# Minibinder variants against a phage gp6-like connector

The target is the phage gp6-like head-tail connector protein from Bacillota.

Target sequence: MNNEEKKEKLKELVQNNEEISIDKYYSTLEEIGDYESNYKDYMTTAPINVDIELSRLSNSDYELCTALLTMLLREDYFSNGSFEERYSNGQIMPVIERMIELLY

Starting binder sequence: SEEEEEEEDDDQLTPEQRRAFRKAKHAFWKKVMRDVRLVKKGKMSLAKALENLRKLLPILQKAAISPGQQAVVGIAARRAKRAIKALQ

In silico complex, binder last:
């Protein structure tokens, strides 16, 4: 999938008129090929401190962004409701927006 | 660790089997959090929310088809009980 097609898919996640769906995030990453199953290899904290890792976003490349988003999805897998909580705290959308920016 | 063992079980499941469990787990959590909000508003008792949780857990357990998914059900159950009991 080329960068323009990836941008189009990621922009669908930015739409504000729908209830957040973690399944849409999973399916989008899987469809564009950017679900990072090895996301732990990108992390700098052990055990993973999600807030510290997210602070790296402003200087991240595309691959780190995919790892950060995958980290957030896996956090919710083990801690029900965390993804919605982070979305409401404004922590999810900046990752998506950075990914779109980096696909220019 | 539990996370490492769960990842090995995931390799043995199809993508569709993994998605089905994730959807069941999300549906479970949404119902728990609806009840938590009702208790906060005084529209449901703690005892009723705990009874509803006891009815929801077998449904989620049935969706867990691997040992790793069964372990995640245990985590979800403990987290749900904690969320409700924190309202005491």
């Amino acid at each position: 999938m080329n960068n323009e097609e990836k941008k189009e898919k990621l922009k669908e996640l930015v739409q504000n008129n729908e209830e957040i769906s973690i399944d849409k995030y999973y399916s989008t990453l899987e469809e564009i090929g950017d679900y990072e199953s090895n996301y732990k290899d990108y992390m700098t904290t052990a055990p993973i401190n999600v807030d510290i890792e997210l602070s790296r976003l402003s200087n991240s490349d595309y691959e780190l962004c995919t790892a950060l988003l995958t980290m957030l999805l896996r956090e919710d897998y083990f801690s029900n409701g965390s993804f919605e909580e982070r979305y409401s705290n404004g922590q999810i959308m900046p990752v998506i927006e950075r990914m779109i920016e980096l696909l220019y | 660790s539990e996370e490492e063992e769960e990842e090995e079980d995931d390799d043995q499941l199809t993508p569709e089997q993994r998605r089905a469990f994730r959807k069941a787990k999300h549906a479970f959590w949404k119902k728990v959090m609806r009840d938590v909000r009702l208790v906060k508003k005084g529209k449901m008792s703690l005892a009723k929310a705990l009874e509803n949780l006891r009815k929801l857990l077998p449904i989620l357990q049935k969706a867990a088809i691997s040992p790793g998914q069964q372990a995640v059900v245990g985590i979800a159950a403990r987290r749900a009980k904690r969320a409700i009991k924190a309202l005491q």

All structures and outcomes here are computed rather than measured, with each variant ranked on its predicted interface.

## 1. What do H26W and R79S do?

The binder's H26, in helix 2, rests against target I22, while R79, in helix 4, touches target S79 and N80 and hydrogen-bonds to the N80 backbone. The variant ranks lower than the start, which remains the parent sequence. It cannot be placed reliably on the target, so contacts offer no explanation.

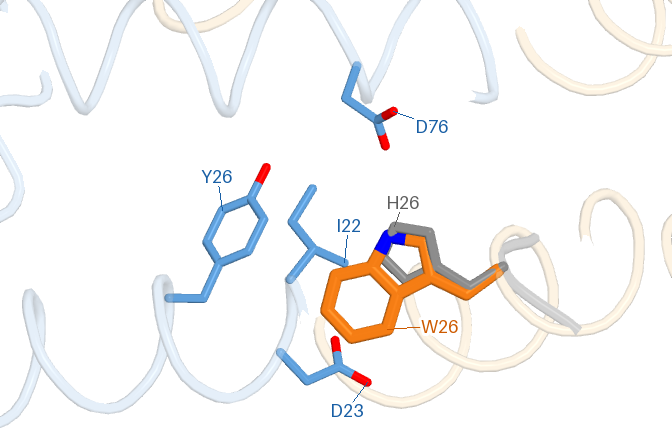
H26W overlaid on the parent's pose near target I22, D23, Y26 and D76, with the old side chain gray, the new one orange and target residues blue. Each close-up shows one of several predicted models, with close polar atoms joined by dashes; the text counts only contacts that most of the models share.

## 2. How do E6R and K23Y fare?

In binder helix 1, E6 forms a salt bridge with target R74, hydrogen-bonds to Y77 and touches Y77 and F78. K23, in helix 2, grazes target D23. This pair ranks far lower and yields no dependable pose. Repulsion between the new arginine and R74 is plausible, but either mutation could be responsible.

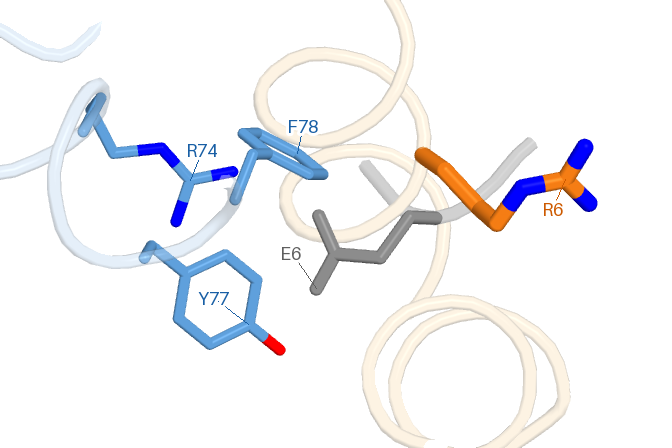
E6R overlaid on the parent's pose beside target R74, Y77 and F78.

## 3. What happens with R79Q?

Binder R79 lies against the target loop at S79 and N80, bonding to the N80 backbone. Glutamine ranks far higher, and R79Q enters the parent sequence. Q79 keeps the backbone hydrogen bond and adds one to the N80 side chain. Its amide, both donor and acceptor, probably makes a good partner for asparagine.

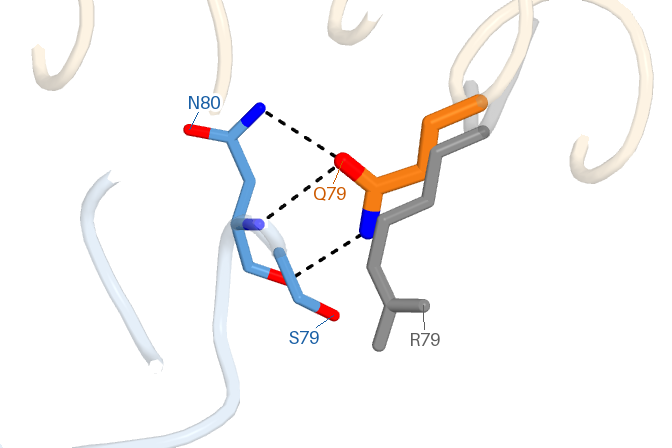
R79Q beside target S79 and N80.

## 4. What comes of R22Q with I75V?

The binder's R22, in helix 2, leans on target Y26 and Y77, and I75, in helix 4, meets target F78. Together the mutations rank far lower. Q22 still reaches both tyrosines, but V75 hardly reaches F78. Thinner hydrophobic packing, the lost charge or both may be to blame.

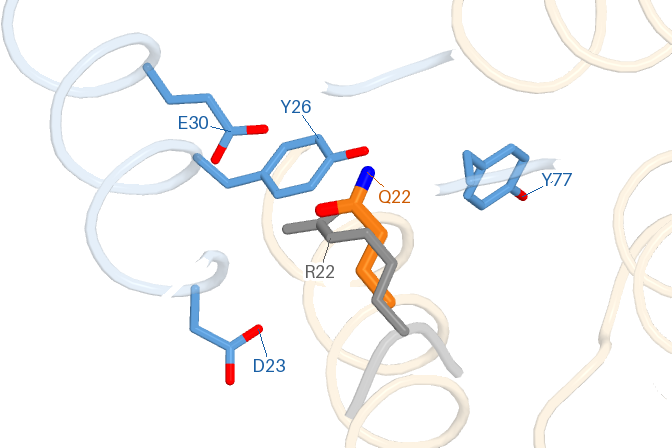
R22Q among target D23, Y26, E30 and Y77.

## 5. How do V72H and I75L compare with the parent sequence?

On binder helix 4, V72 contacts target Y77 and F78, and I75 contacts F78. The result ranks far lower. Both replacements keep those partners, but binder K25 loses its hydrogen bond to the target D76 backbone, suggesting that the new shapes disturb the neighboring fit.

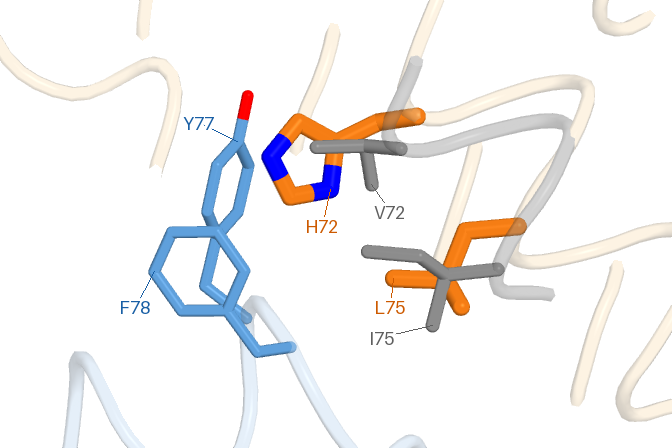
V72H and I75L against target Y77 and F78.

## 6. What about E3T and Q79M?

E3, in binder helix 1, touches target F78, while Q79 hydrogen-bonds to target N80. This trial ranks far lower, with the binder's placement uncertain. Methionine cannot reproduce the amide's hydrogen bonds, a likely cost, though E3T may contribute.

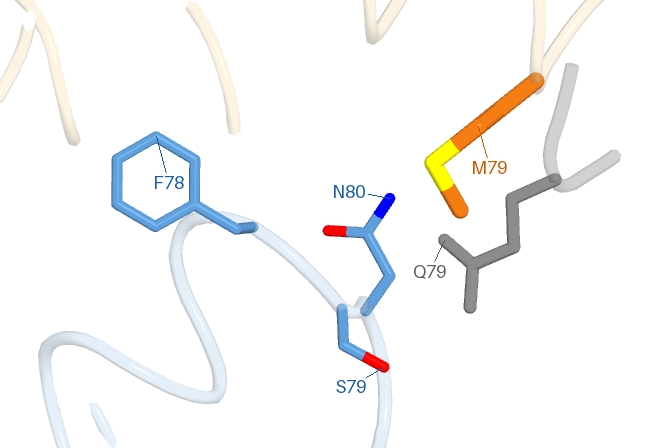
Q79M near target F78, S79 and N80.

## 7. What does V72L do?

Binder V72 sits against the rings of target Y77 and F78. With leucine there, the design ranks far lower. L72 touches both rings, but binder I75 loses F78 and binder K25 loses its bond to the target D76 backbone. The extra bulk seems to push nearby contacts apart.

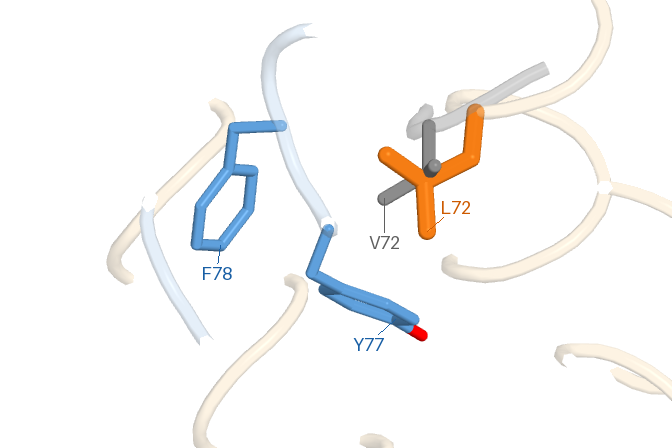
V72L against target Y77 and F78.

## 8. Where do E3F and D10Q place the design?

In binder helix 1, E3 contacts target F78 and D10 now only brushes target R74. The design ranks lower. Its pose shifts: F3 makes a backbone hydrogen bond with target I48 and nestles among I48, V50, M71, R74 and E75, while binder S1 bonds to target V50, D51 and E75. Binder Q10 has no steady partner, and E6 loses target Y77. The new contacts apparently do not make up for the displacement.

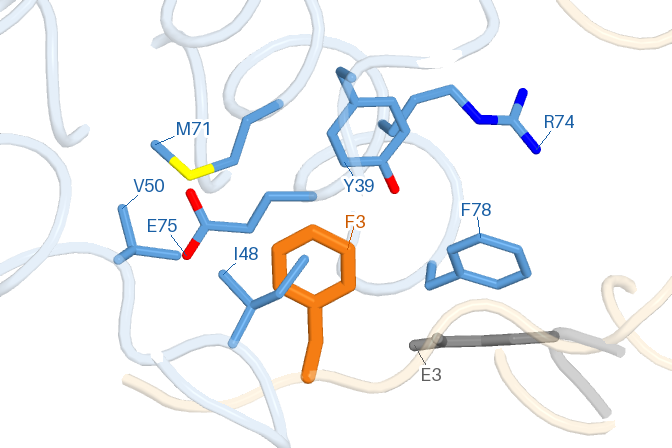
E3F near target I48, V50, M71, R74, E75 and F78, with the old binder overlaid on the new pose.

## 9. How does E6Q fare?

Binder E6 hydrogen-bonds to target Y77 and touches Y77 and F78. The variant ranks about level with the parent sequence and is not kept. Q6 retains only F78, binder Q79 picks up target S79, and binder K23 leaves target D23. The charge and Y77 bond at position 6 appear dispensable.

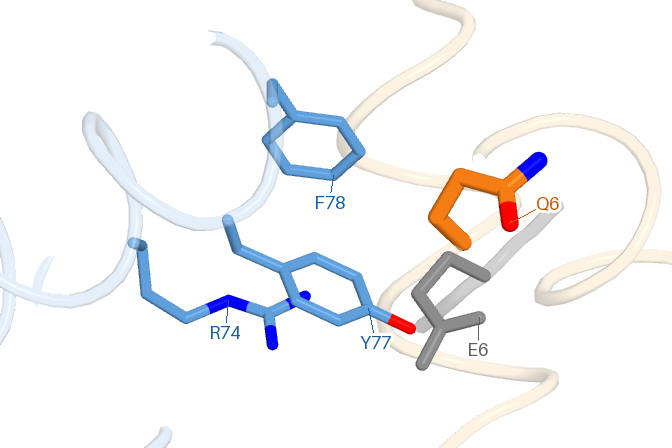
E6Q beside target R74, Y77 and F78.

## 10. What follows from E6A and L46V?

Binder E6 engages target Y77 and F78, whereas L46, in helix 3, has no lasting target contact. The pair ranks higher, and both join the parent sequence. A6 touches F78 and V46 stays off the interface. Binder E7 gains target F78, Q79 gains target S79, and R22 forms a salt bridge with target D23. A small residue at 6 may let its neighbors settle, though L46V could also matter.

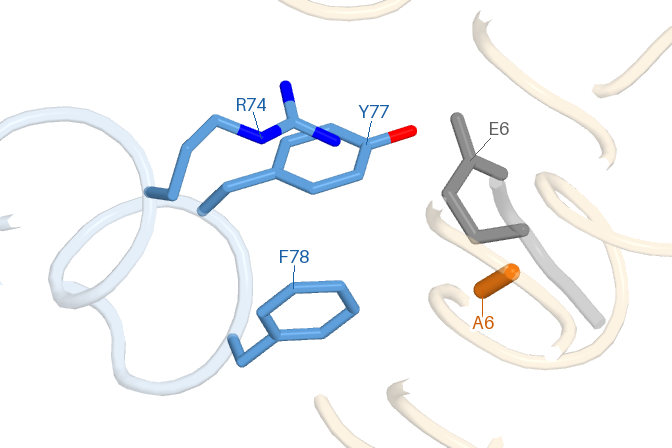
E6A beside target R74, Y77 and F78.

## 11. What is the effect of Q79L?

Binder Q79 touches target S79 and bonds to N80's backbone and side chain. Leucine ranks far lower. It keeps only S79, while binder R22 loses target Y77 and binder E7 gains a salt bridge with target K40. Since leucine is similar in size, the missing hydrogen bonds are the likely cause.

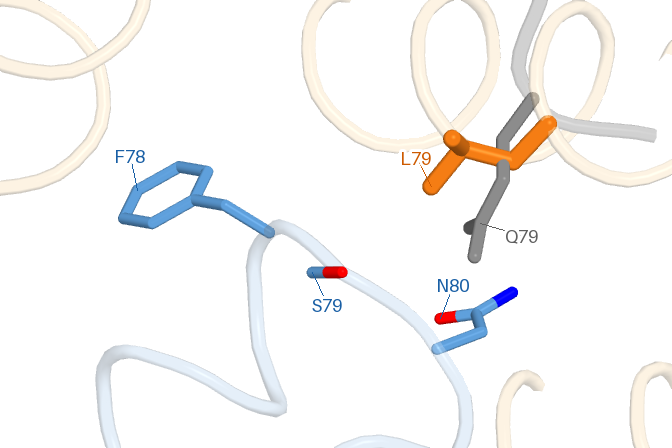
Q79L near target F78, S79 and N80.

## 12. How does R22Y compare?

Binder R22 pairs with target D23 and lies against Y26 and Y77. The tyrosine variant ranks lower. Y22 keeps both rings and hydrogen-bonds to target R74, while binder R18 and H26 gain target E30 and I22, respectively. Losing the D23 salt bridge probably outweighs these additions.

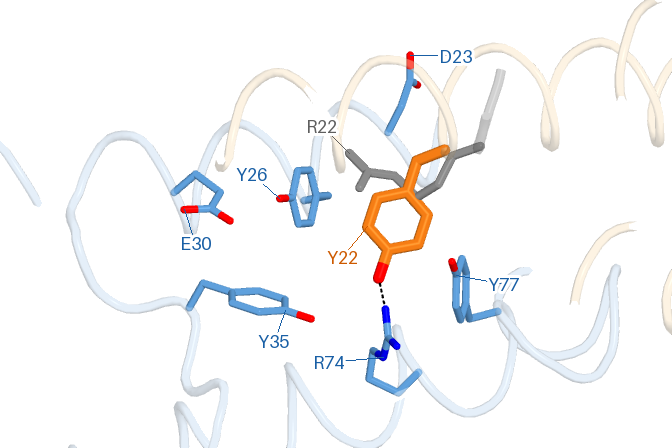
R22Y among target D23, Y26, R74 and Y77.

## 13. What happens with D11K and P15R?

D11, in binder helix 1, skims target S37, and P15, in helix 2, just reaches target E30. This combination ranks higher and becomes the parent sequence. K11 hydrogen-bonds to target N38, and R15 lies against E30 in a salt bridge. Longer, positive side chains seem to suit this acidic target, but the trial cannot divide the credit.

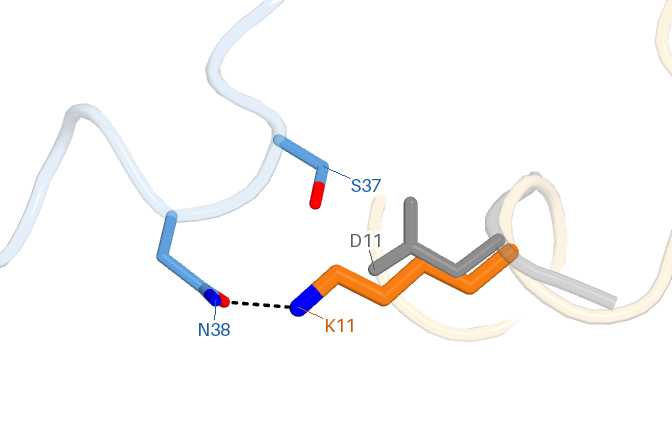
D11K beside target S37 and N38.

## 14. What do R15H and R22M do?

Binder R15 and R22 form salt bridges with target E30 and D23, respectively. Replacing both leaves the design ranked lower. H15 still touches E30 and M22 keeps target Y26 and Y77, but both bridges vanish, suggesting that packing alone does not substitute for charge.

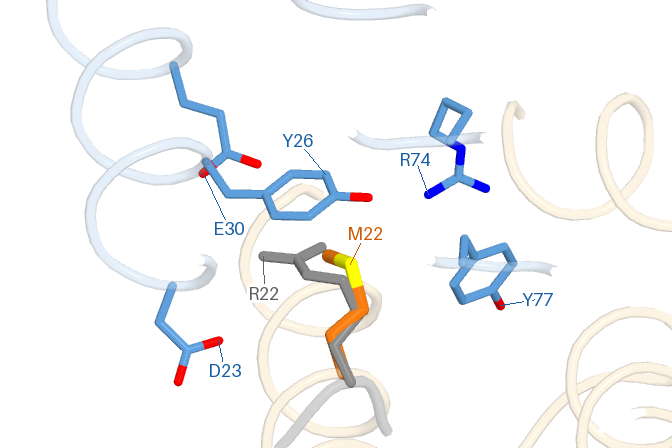
R22M among target D23, Y26 and Y77.

## 15. Where does V72Y rank?

Binder V72 rests on target Y77 and F78. Tyrosine here ranks far lower. Y72 keeps only Y77, binder R22 loses that ring, and binder K25 loses its bonds to target D76 and N80. Binder D10 gains contacts with target Y35 and R74, and R18 with target E30. As with histidine and leucine, the site seems too tight for more than valine.

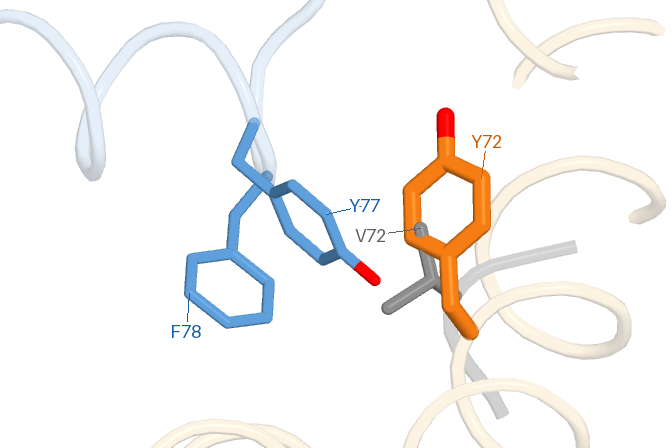
V72Y against target Y77 and F78.

## 16. How do E7Q and R19N fare?

E7, in binder helix 1, hydrogen-bonds to target Y39, touches F78 and forms a salt bridge with R74. R19, in helix 2, pairs with target D23. The neutral pair ranks lower. Q7 keeps F78 and hydrogen-bonds to Y39 and R74, while N19 merely grazes target E30. Both salt bridges disappear, as does binder R15's with E30, which probably explains the drop.

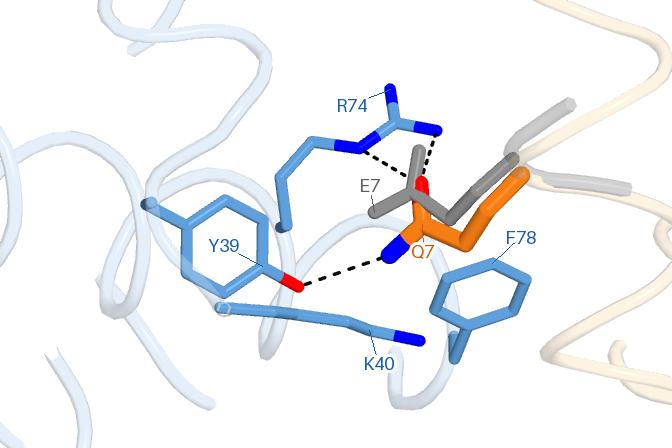
E7Q among target Y39, K40, R74 and F78.

## 17. What comes of R22V with W29I?

In binder helix 2, R22 engages target D23, Y26 and Y77, and W29 covers target N80. The variant ranks lower. V22 keeps the tyrosines and I29 keeps N80, but the D23 bridge goes, along with links from binder R15, K25 and Q79 to target E30, N80 and S79, respectively. New contacts from binder R19 and H26 apparently fail to compensate.

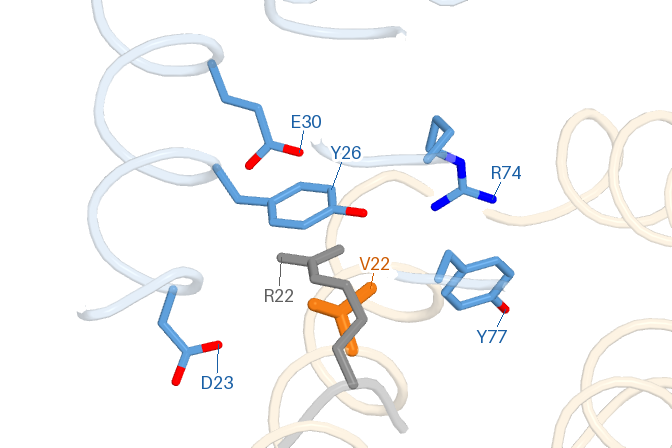
R22V among target D23, Y26 and Y77.

## 18. What about Q79P?

Binder Q79 meets target S79 and hydrogen-bonds to N80. With proline, the design ranks lower. P79 makes no consistent target contact, likely because it is short and lacks the side-chain amide. It may also strain helix 4.

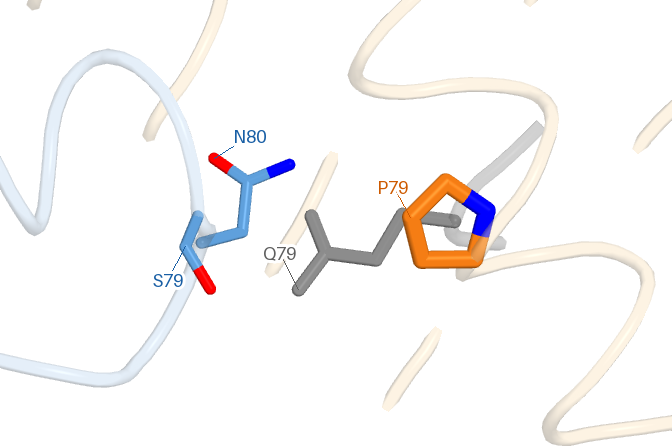
Q79P near target S79 and N80.

## 19. What is the effect of E7M and R15N?

Binder E7 bonds to target Y39 and R74, and R15 pairs with target E30. These mutations rank far lower. M7 lies against target Y39, K40 and F78 without polar bonds, N15 scarcely reaches E30, and binder R22 loses target Y77. Removing both charge pairs is a plausible cause.

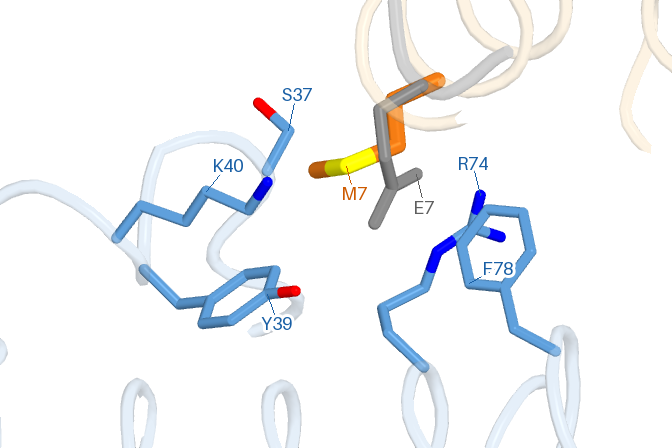
E7M among target Y39, K40, R74 and F78.

## What does this target want from a binder?

The best design carries E6A, D11K, P15R, L46V and R79Q. It ranks far higher than the start, and its interface is predicted with confidence.

Its sequence: SEEEEAEEDDKQLTREQRRAFRKAKHAFWKKVMRDVRLVKKGKMSVAKALENLRKLLPILQKAAISPGQQAVVGIAARQAKRAIKALQ

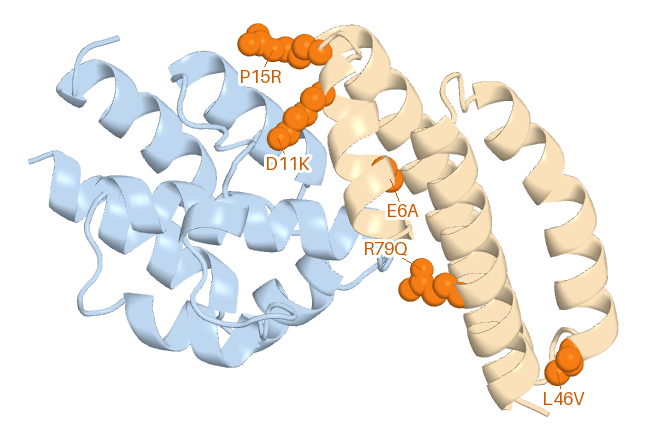
The whole final complex, with the target pale blue, the binder pale orange and side chains that differ from the start as orange spheres.

The predictions favor a close fit around target Y77 and F78, supplied by binder F21, V72 and I75 with E3 and a small A6. Valine is preferred at 72 over every larger residue tried. At target N80, they favor glutamine's hydrogen-bonding amide at binder position 79, accompanied by K25 and W29.

Around this center, they favor complementary charges: binder E7 and D10 facing target R74, R15 facing target E30, and R19 and R22 facing target D23, with K11 reaching target N38. Apart from R22, support for these choices comes from paired mutations.

The predictions argue against extra bulk at 72, nonpolar residues at 79 and neutral replacements for R22. Less directly, they discourage arginine at 6, changes to I75 and removing the charges at 7 and 15.